# Designing a minibinder against mouse dual specificity protein phosphatase 14

The target is the tyrosine-protein phosphatase domain of mouse dual specificity protein phosphatase 14.

Target sequence: GIAQITSSLFLGRASVASNWHLLQARGITCVINATIEIPNFNWPQFEYVKVPLADIPHAPIRLYFDTVADKIHSVSKKHGATLVHCAAGVSRSATLCIAYLMKFHNLCLLEAYNWVKARRPVIRPNLGFWRQLIDYESQLFG

Starting binder sequence: MSDKEILNKMIEIMMVLLKEDGLGDDYSEEDLKKYFKDNGMKASDFDNITWEEFLKAFKEHAKQ

Structure prediction before any mutation:
């Protein structure tokens, strides 16, 4: 299913995004779709953000870290909640959640990974995304 | 961040991933090579580092 990462941030696979009852029950107001291949449902009660990424090591996920993290933070400050999903909820969406935790919760990379992994044990960012997260850690904290 | 610092960070991450996958502290070279290939790792990810150089660094780091 769906994993709660913070009070206002959820992580899941694509099928979670198709369950509007679940989204409403969790107070989700924003859906971030981290795929090229899966369309948004575009239901009017949710704000949709498309981050068009393939799950391949050279996909430029790094370019989206700041904008996605800022969006998650902004939604939280407005007392909403965000679902970040990809196809399997394992790599693309997990990577974006890790980046958010680094930026706004001051976690180092491995702390952020361990935080997300404890809540969704199936996460496994691809190695290229790990490299991009290392670069981001250096940008934020170096 | 130097190329060597990036390499050491990647090795640290790979050690975490190996432990999650149930591999112990004693890795054969063939196990490591297969594992890295299955996870999509290429020499080009580290600029000018061969597989042999990466595995040597990995084994040295694992002994610490």
């Amino acid at each position: 299913g769906i994993a709660q990462i913070t009070s206002s941030l959820f992580l899941g696979r694509a099928s979670v995004a198709s369950n509007w009852h679940l989204l409403q029950a969790r107070g989700i107001t924003c859906v971030i779709n981290a795929t090229i291949e899966i369309p948004n449902f575009n239901w009017p009660q949710f704000e949709y953000v498309k981050v068009p990424l393939a799950d391949i090591p050279h996909a430029p996920i790094r370019l989206y870290f700041d904008t996605v993290a800022d969006k998650i933070h902004s939604v939280s400050k407005k007392h909403g909640a965000t679902l970040v999903h990809c196809a399997a909820g394992v790599s693309r969406s997990a990577t974006l959640c890790i980046a958010y935790l680094m930026k706004f919760h001051n976690l180092c990379l491995l702390e952020a990974y361990n935080w997300v992994k404890a809540r969704r044990p199936v996460i496994r960012p691809n190695l290229g995304f790990w490299r991009q997260l290392i670069d981001y850690e250096s940008q934020l904290f170096g | 961040m130097s190329d060597k610092e990036i390499l050491n960070k990647m090795i640290e991450i790979m050690m975490v991933l190996l432990k999650e996958d149930g591999l112990g502290d004693d890795y054969s070279e063939e196990d490591l090579k297969k594992y890295f290939k299955d996870n999509g790792m290429k020499a080009s990810d580290f600029d000018n580092i061969t597989w042999e150089e990466f595995l040597k660094a990995f084994k040295e780091h694992a002994k610490q």

Every structure and every effect on binding described here is a computational prediction, not a measurement.

## The first helix and its neighbours

In the starting binder, Ile6 rests against target Arg131, while the loop residue Asn48 has no lasting partner. Would I6T with N48Q make the binder better? Probably not; it looks unchanged, and the starting design stays. Thr6 still meets Arg131, and Gln48 hydrogen-bonds to it, but lost packing on target Ile134 and Arg124 may offset the gain.

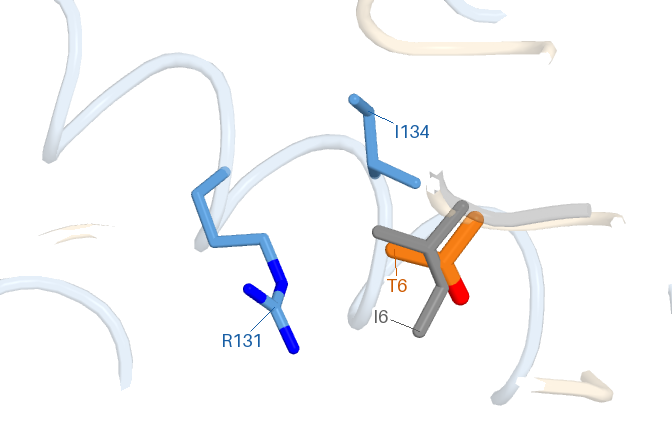
I6T beside target Arg131 and Ile134, with the old side chain gray, the new one orange and target residues blue. These views use one predicted model apiece and draw its polar contacts as dashes; the description keeps to bonds found in a majority of the models.

Binder Met1 touches target Ile134, whereas Glu29, in the second helix, makes no regular contact. Is complex formation favoured or disfavoured by M1L with E29A? Neither, in the prediction, so both are dropped. Leu1 trades Ile134 for target Ser138, and Ala29 stays out of contact.

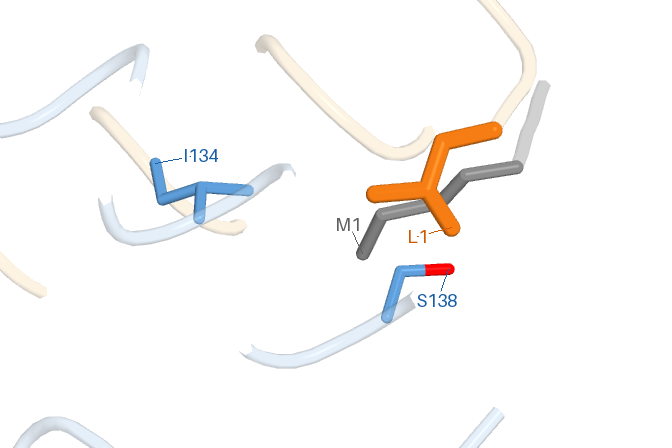
M1L with target Ile134 and Ser138.

Ile13, in the binder's first helix, lies against target Trp130 and shares Ile134 with Met1; Ala43 has no stable partner. Are M1L, I13V and A43P together beneficial, detrimental or neutral? They are predicted to be neutral and are not kept. The smaller Val13 retains only Trp130, while binder Met10 gains packing on that ring, perhaps compensating.

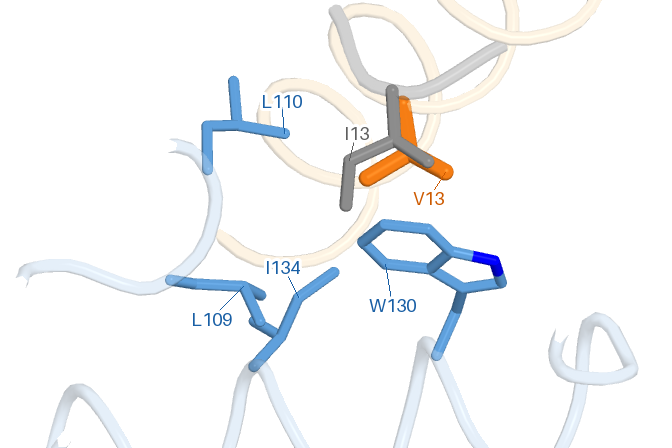
I13V among target Leu109, Leu110, Trp130 and Ile134.

The binder's loop residue Met41 touches target Leu127, and Glu5 is unengaged. How do E5Q and M41I alter recognition of the target? Modelled recognition is about the same, and the starting design remains. Ile41 also reaches Leu127, suggesting that either hydrophobic side chain serves.

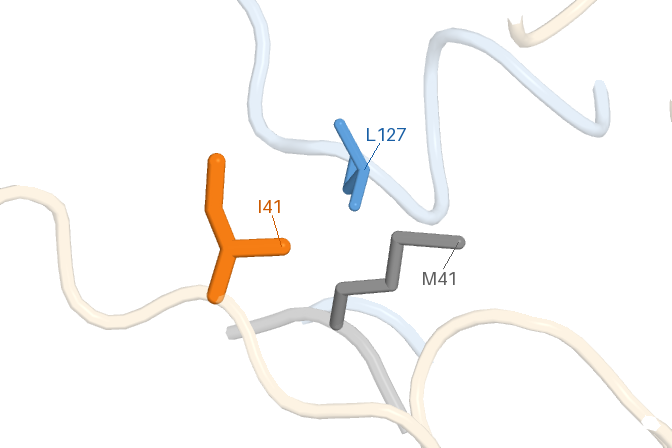
M41I beside target Leu127.

Binder Asn8, Ala43 and Glu60 sit in the first, third and fourth helices, none in sustained contact with the target. Are N8D, A43P and E60D likely to harm binding? No, they are predicted to be neutral, and none is adopted. Their replacements also leave the target alone, which probably explains the result.

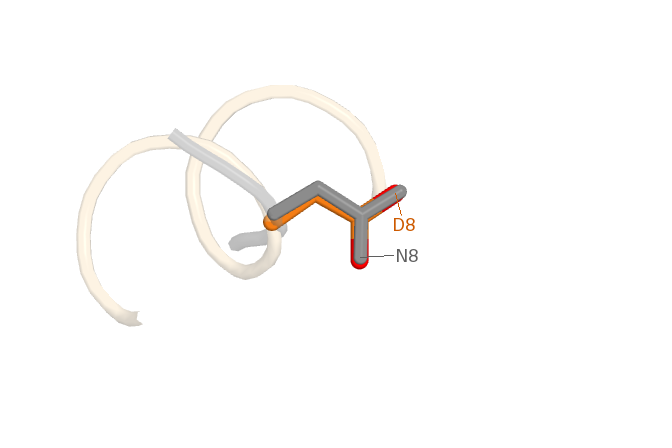
N8D, with no target residue near enough to draw.

Back in the first helix, Ile6 meets target Arg131, and Ile13 spans target Trp130 and Ile134. Should I6V with I13L be avoided? Yes, predicted binding drops, and the pair is discarded. Val6 keeps Arg131, but Leu13 loses Ile134. Valine at 13 loses it too without an evident penalty, so leucine's shape may be at fault, although this round does not separate the changes.

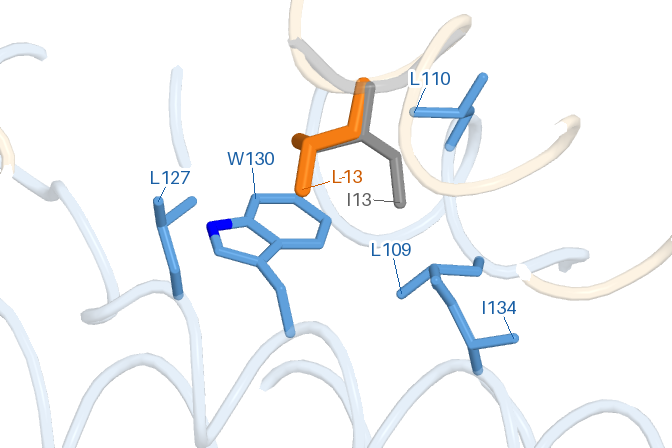
I13L among target Leu109, Leu110, Leu127, Trp130 and Ile134.

## Around target Leu110, Arg124 and Trp130

Binder Glu12 leans on target Leu110, and Asn39, in the second helix, hydrogen-bonds to target Arg124. Would E12H with N39M improve the binder? Probably not; the prediction hardly moves, and neither is retained. His12 keeps Leu110, while Met39 exchanges the hydrogen bond for packing against target Leu127, apparently an even trade.

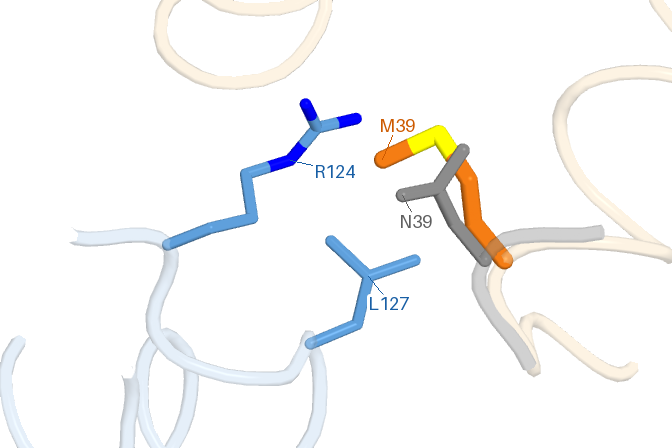
N39M with target Arg124 and Leu127.

Binder Ile13 contacts target Trp130 and Ile134, Asn39 bonds to Arg124, and the loop residue Gly40 grazes target Pro57. Do I13M, N39F and G40F favour or disfavour the complex? They strongly favour it in the prediction, and this becomes the best design so far.

Flexible Met13 reaches target Leu110 and Trp130. Neither new phenylalanine holds a contact with the target, but binder Phe46 now packs against target Leu127 and forms a backbone-to-backbone hydrogen bond with Gly128. The changes may reposition the binder's third helix, though none can be credited alone.

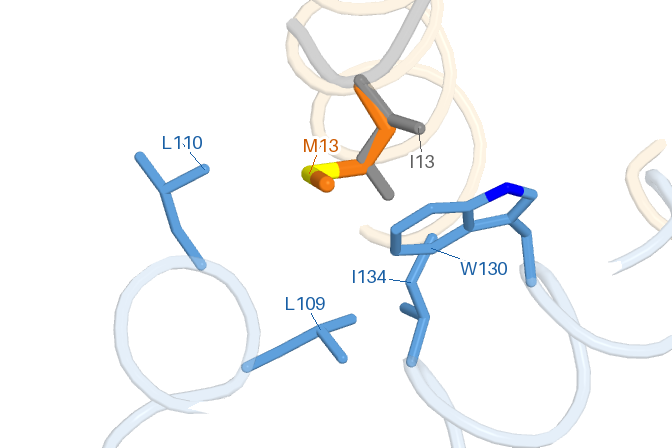
I13M among target Leu109, Leu110, Trp130 and Ile134.

In this new binder, Met13 touches target Leu110 and Trp130, Asp21 forms a salt bridge with target Arg124, and Asn48 skims Pro57. Are M13L, D21Y and N48I beneficial, detrimental or neutral? The prediction is severely detrimental, so all are rejected. Leu13 loses Leu110, Tyr21 offers Arg124 an uncharged hydrogen bond, and Ile48 remains peripheral. Binder Glu20 also loses its salt bridge to target Lys117. Weaker charge pairing and leucine's fit could both contribute.

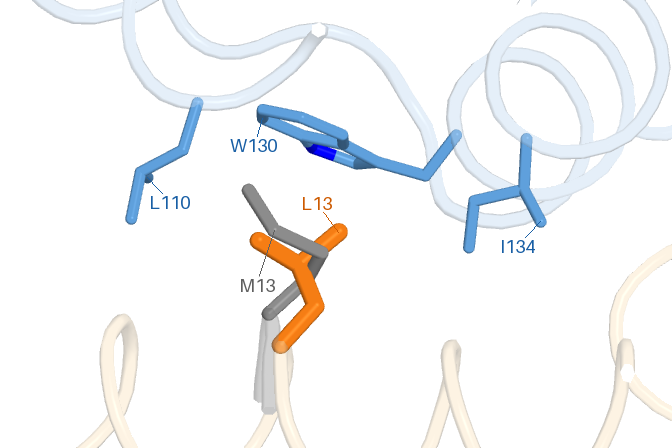
M13L with target Leu110, Trp130 and Ile134.

Binder Met1 now only brushes target Ser138, and Phe39 has no regular partner. How do M1L and F39N alter recognition? Predicted recognition improves slightly, and both are carried forward. Leu1 settles against Ser138, while the restored Asn39 remains unengaged. That packing may help, although earlier rounds containing M1L show no gain. Phe39 appears unnecessary for the large improvement it accompanied.

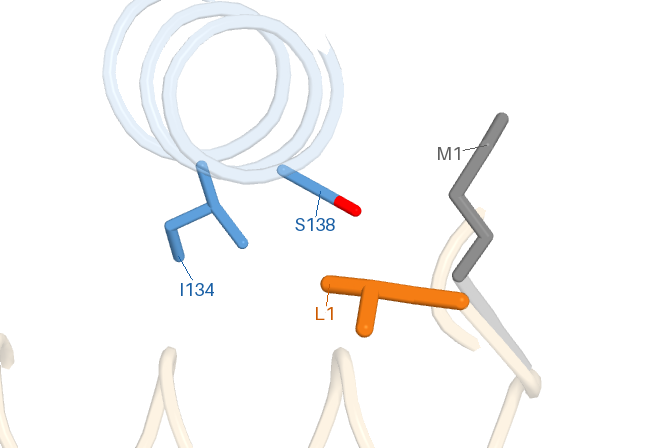
M1L beside target Ile134 and Ser138.

## The third helix and the charged contacts

In the binder's third helix, Phe46 engages target Leu127 and Gly128, while Asp47 pairs backbones with target His58 and forms a salt bridge with Arg131. Met13 still lies against Leu110 and Trp130. Are M13K, F46I and D47M likely to be harmful? Yes, predicted binding is far worse, and they are discarded. The binder cannot be placed reliably, so its new contacts are unknown. Putting a charge in a hydrophobic patch, removing an aromatic ring and losing a salt bridge are all plausible causes.

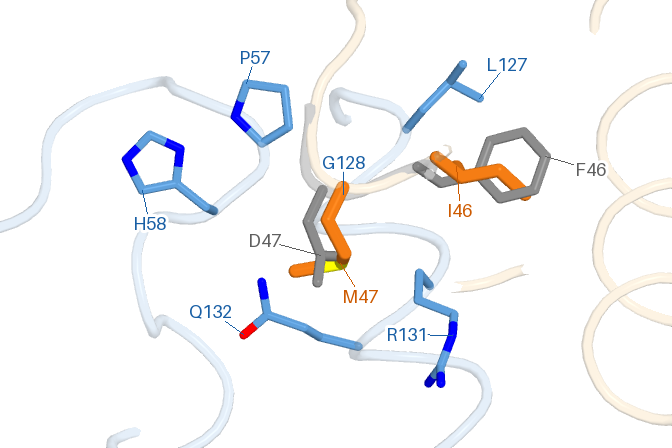
D47M and F46I with target Pro57, His58, Leu127, Gly128, Arg131 and Gln132.

Binder Lys9 lies along target Ile134 and pairs with Glu137, while binder Met14 and Trp51 touch target Leu127. Should K9R, M14V and W51M be avoided? Not necessarily; they look neutral in the model, though they are not kept. Arg9 preserves the charge and the contacts. Val14 largely withdraws from Leu127, but Met51 stays and binder Met10 and Phe54 join it, possibly making up the difference.

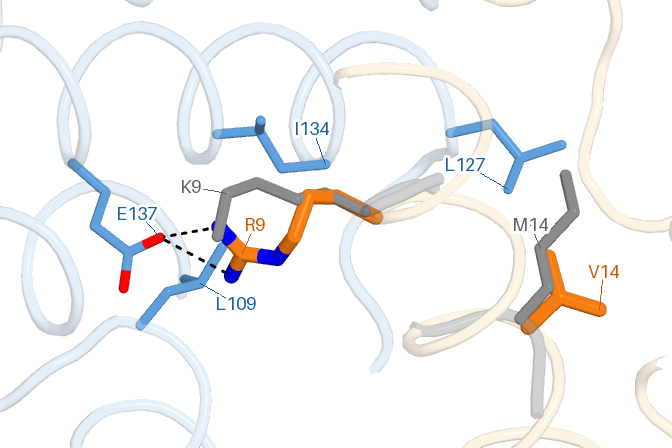
K9R and M14V with target Leu109, Leu127, Ile134 and Glu137.

While binder Lys9 pairs with target Glu137, Glu20 pairs with target Lys117 and both packs against and hydrogen-bonds to Tyr113. Would K9M with E20F make a better binder? Probably not; it looks far worse and is set aside. No dependable binding arrangement emerges. Neither replacement can form a salt bridge, so the first helix may lose the charges that align it, though either change could dominate.

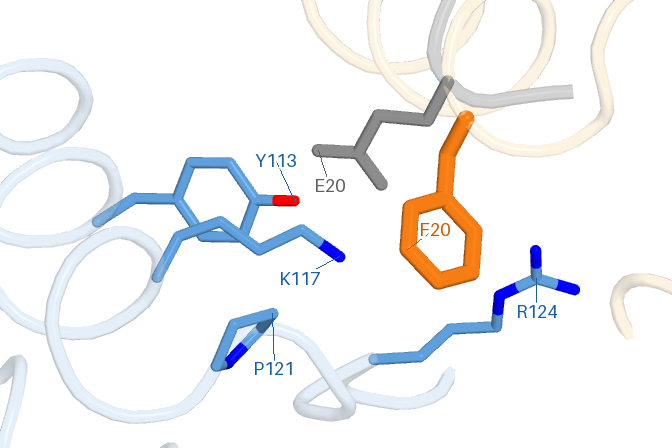
E20F with target Tyr113, Lys117, Pro121 and Arg124.

In the best design so far, neither Met41 nor Ala57 maintains contact with the target. Is complex formation favoured or disfavoured by M41I with A57K? Neither, according to the prediction, and the pair is dropped. Both new side chains stay off the interface, which may be why they are tolerated.

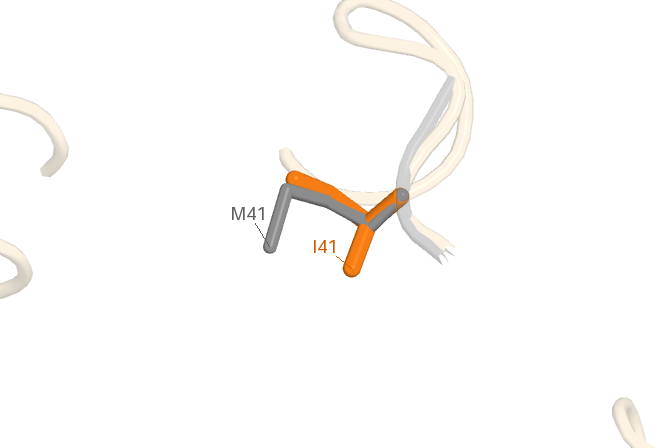
M41I, with no target residue close enough to show.

Binder Phe46 and Trp51 both rest on target Leu127, and Ile6 lightly touches target Arg131, Ile134 and Asp135. Are I6T, F46S and W51L beneficial, detrimental or neutral? They are predicted to be highly detrimental and are rejected. The binder's position becomes uncertain. Since earlier rounds tolerate Thr6 and a non-aromatic residue at 51, suspicion falls on small, polar Ser46, although Leu51 may share the blame.

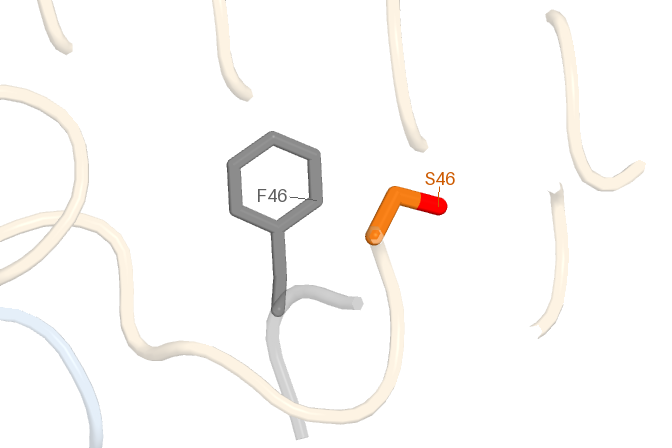
F46S, with the old binder laid onto the new pose and no target residue near enough to draw.

## Along the target helix from Trp130 to Asp135

Binder Met13 contacts target Leu110 and Trp130, and Asn48 just reaches target Pro57. How do M13V and N48Q alter recognition? Predicted recognition improves, making this the best design so far. Val13 keeps only Trp130, and Gln48 brushes Pro57 and His58. These contacts do not explain the gain. Each change also appears in a neutral round on the starting design, so their value may depend on each other or on the surrounding sequence.

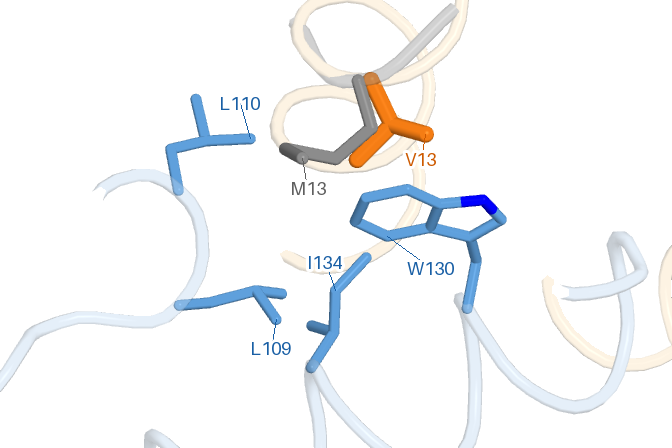
M13V among target Leu109, Leu110, Trp130 and Ile134.

Binder Ile6 skims target Arg131, Ile134 and Asp135, and Glu12 now scarcely reaches Leu110. Are I6T and E12V likely to hurt binding? No, they are expected to be neutral, and neither is adopted. Both positions remain marginal. Binder Lys9 loses its salt bridge to target Glu137, hinting that this pairing is dispensable.

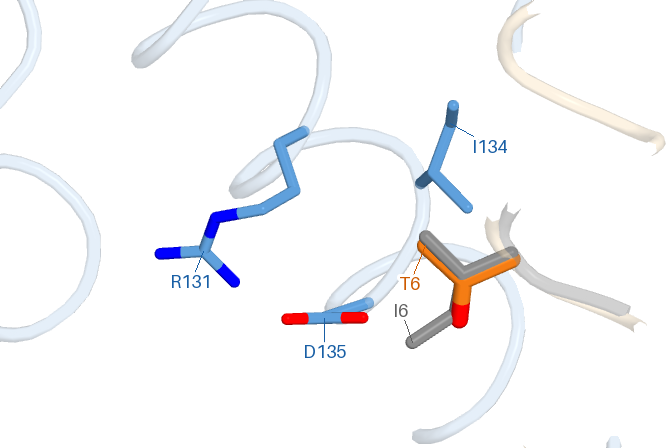
I6T with target Arg131, Ile134 and Asp135.

With binder Ile6 still at that margin and Gln48 grazing target Pro57 and His58, should I6Y with Q48H be avoided? Yes, modelled binding drops, so the pair is discarded. Tyr6 packs against Ile134 and Asp135 and hydrogen-bonds to the latter, while His48 only brushes Pro57. Binder Phe46 shifts from target Leu127 to Arg131. The bulky tyrosine may disturb the overall fit despite its added contacts, though His48 could also be responsible.

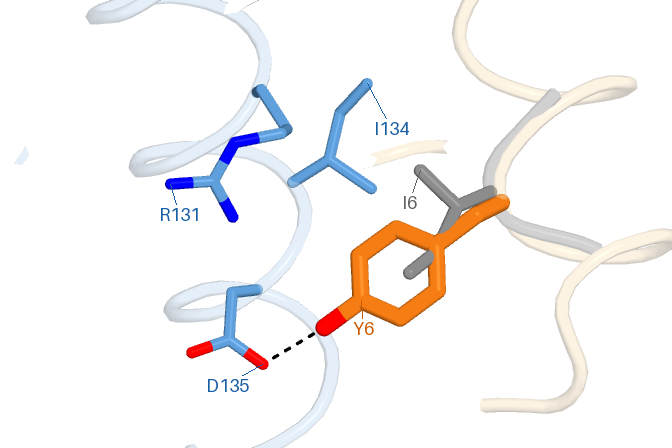
I6Y with target Arg131, Ile134 and Asp135.

Binder Ile6 and Ala43 both make glancing contact with target Arg131, and Asn8 has no consistent partner. Would I6V, N8D and A43P improve the binder? Probably not; it looks unchanged, and they are not kept. All stay peripheral. Binder Phe46 again leaves target Leu127, so that loss alone is unlikely to explain the previous round. Tolerance of Val6 also points toward Leu13 as the trouble in their earlier pairing.

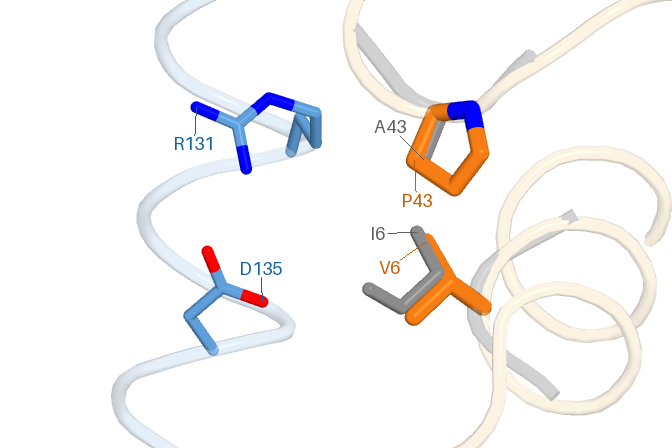
I6V and A43P with target Arg131 and Asp135.

## The interface as a whole

The best design overall comes from the round with M13V and N48Q. Relative to the start it carries M1L, I13V, G40F and N48Q, and it is predicted to be far better, with a confidently modelled interface.

Final binder sequence: LSDKEILNKMIEVMMVLLKEDGLGDDYSEEDLKKYFKDNFMKASDFDQITWEEFLKAFKEHAKQ

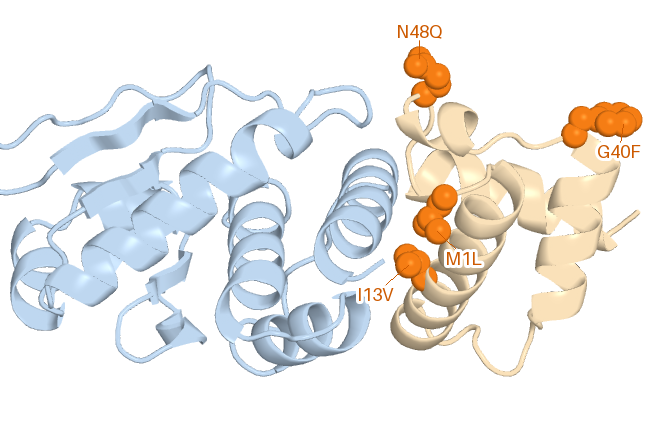
The final complex, with the target pale blue, the binder pale orange and side chains that differ from the start as orange spheres.

The predictions favour a binder whose first helix offers a hydrophobic face: Met10 against target Trp130, Arg131 and Ile134, Val13 against Trp130, Met14 against Leu127 and Leu17 against Arg124. Beside that face they favour acidic residues, with binder Glu20 meeting target Tyr113, Lys117 and Arg124, and Asp21 pairing with Arg124. Either lysine or arginine suits binder position 9, opposite target Glu137.

They also favour a second patch, where the binder's aromatic Phe46 meets target Leu127 and Gly128, acidic Asp47 meets His58 and Arg131, and tryptophan or methionine at 51 covers Leu127. Binder Phe40 seems worth retaining as the only surviving change from the large improvement, although its role is never isolated and may be indirect.

The predictions argue against leucine or lysine at binder position 13, removing the acids at 20, 21 or 47, shrinking Phe46, and combining Tyr6 with His48. Each warning comes from changes made together, so it marks a likely risk rather than an established cause.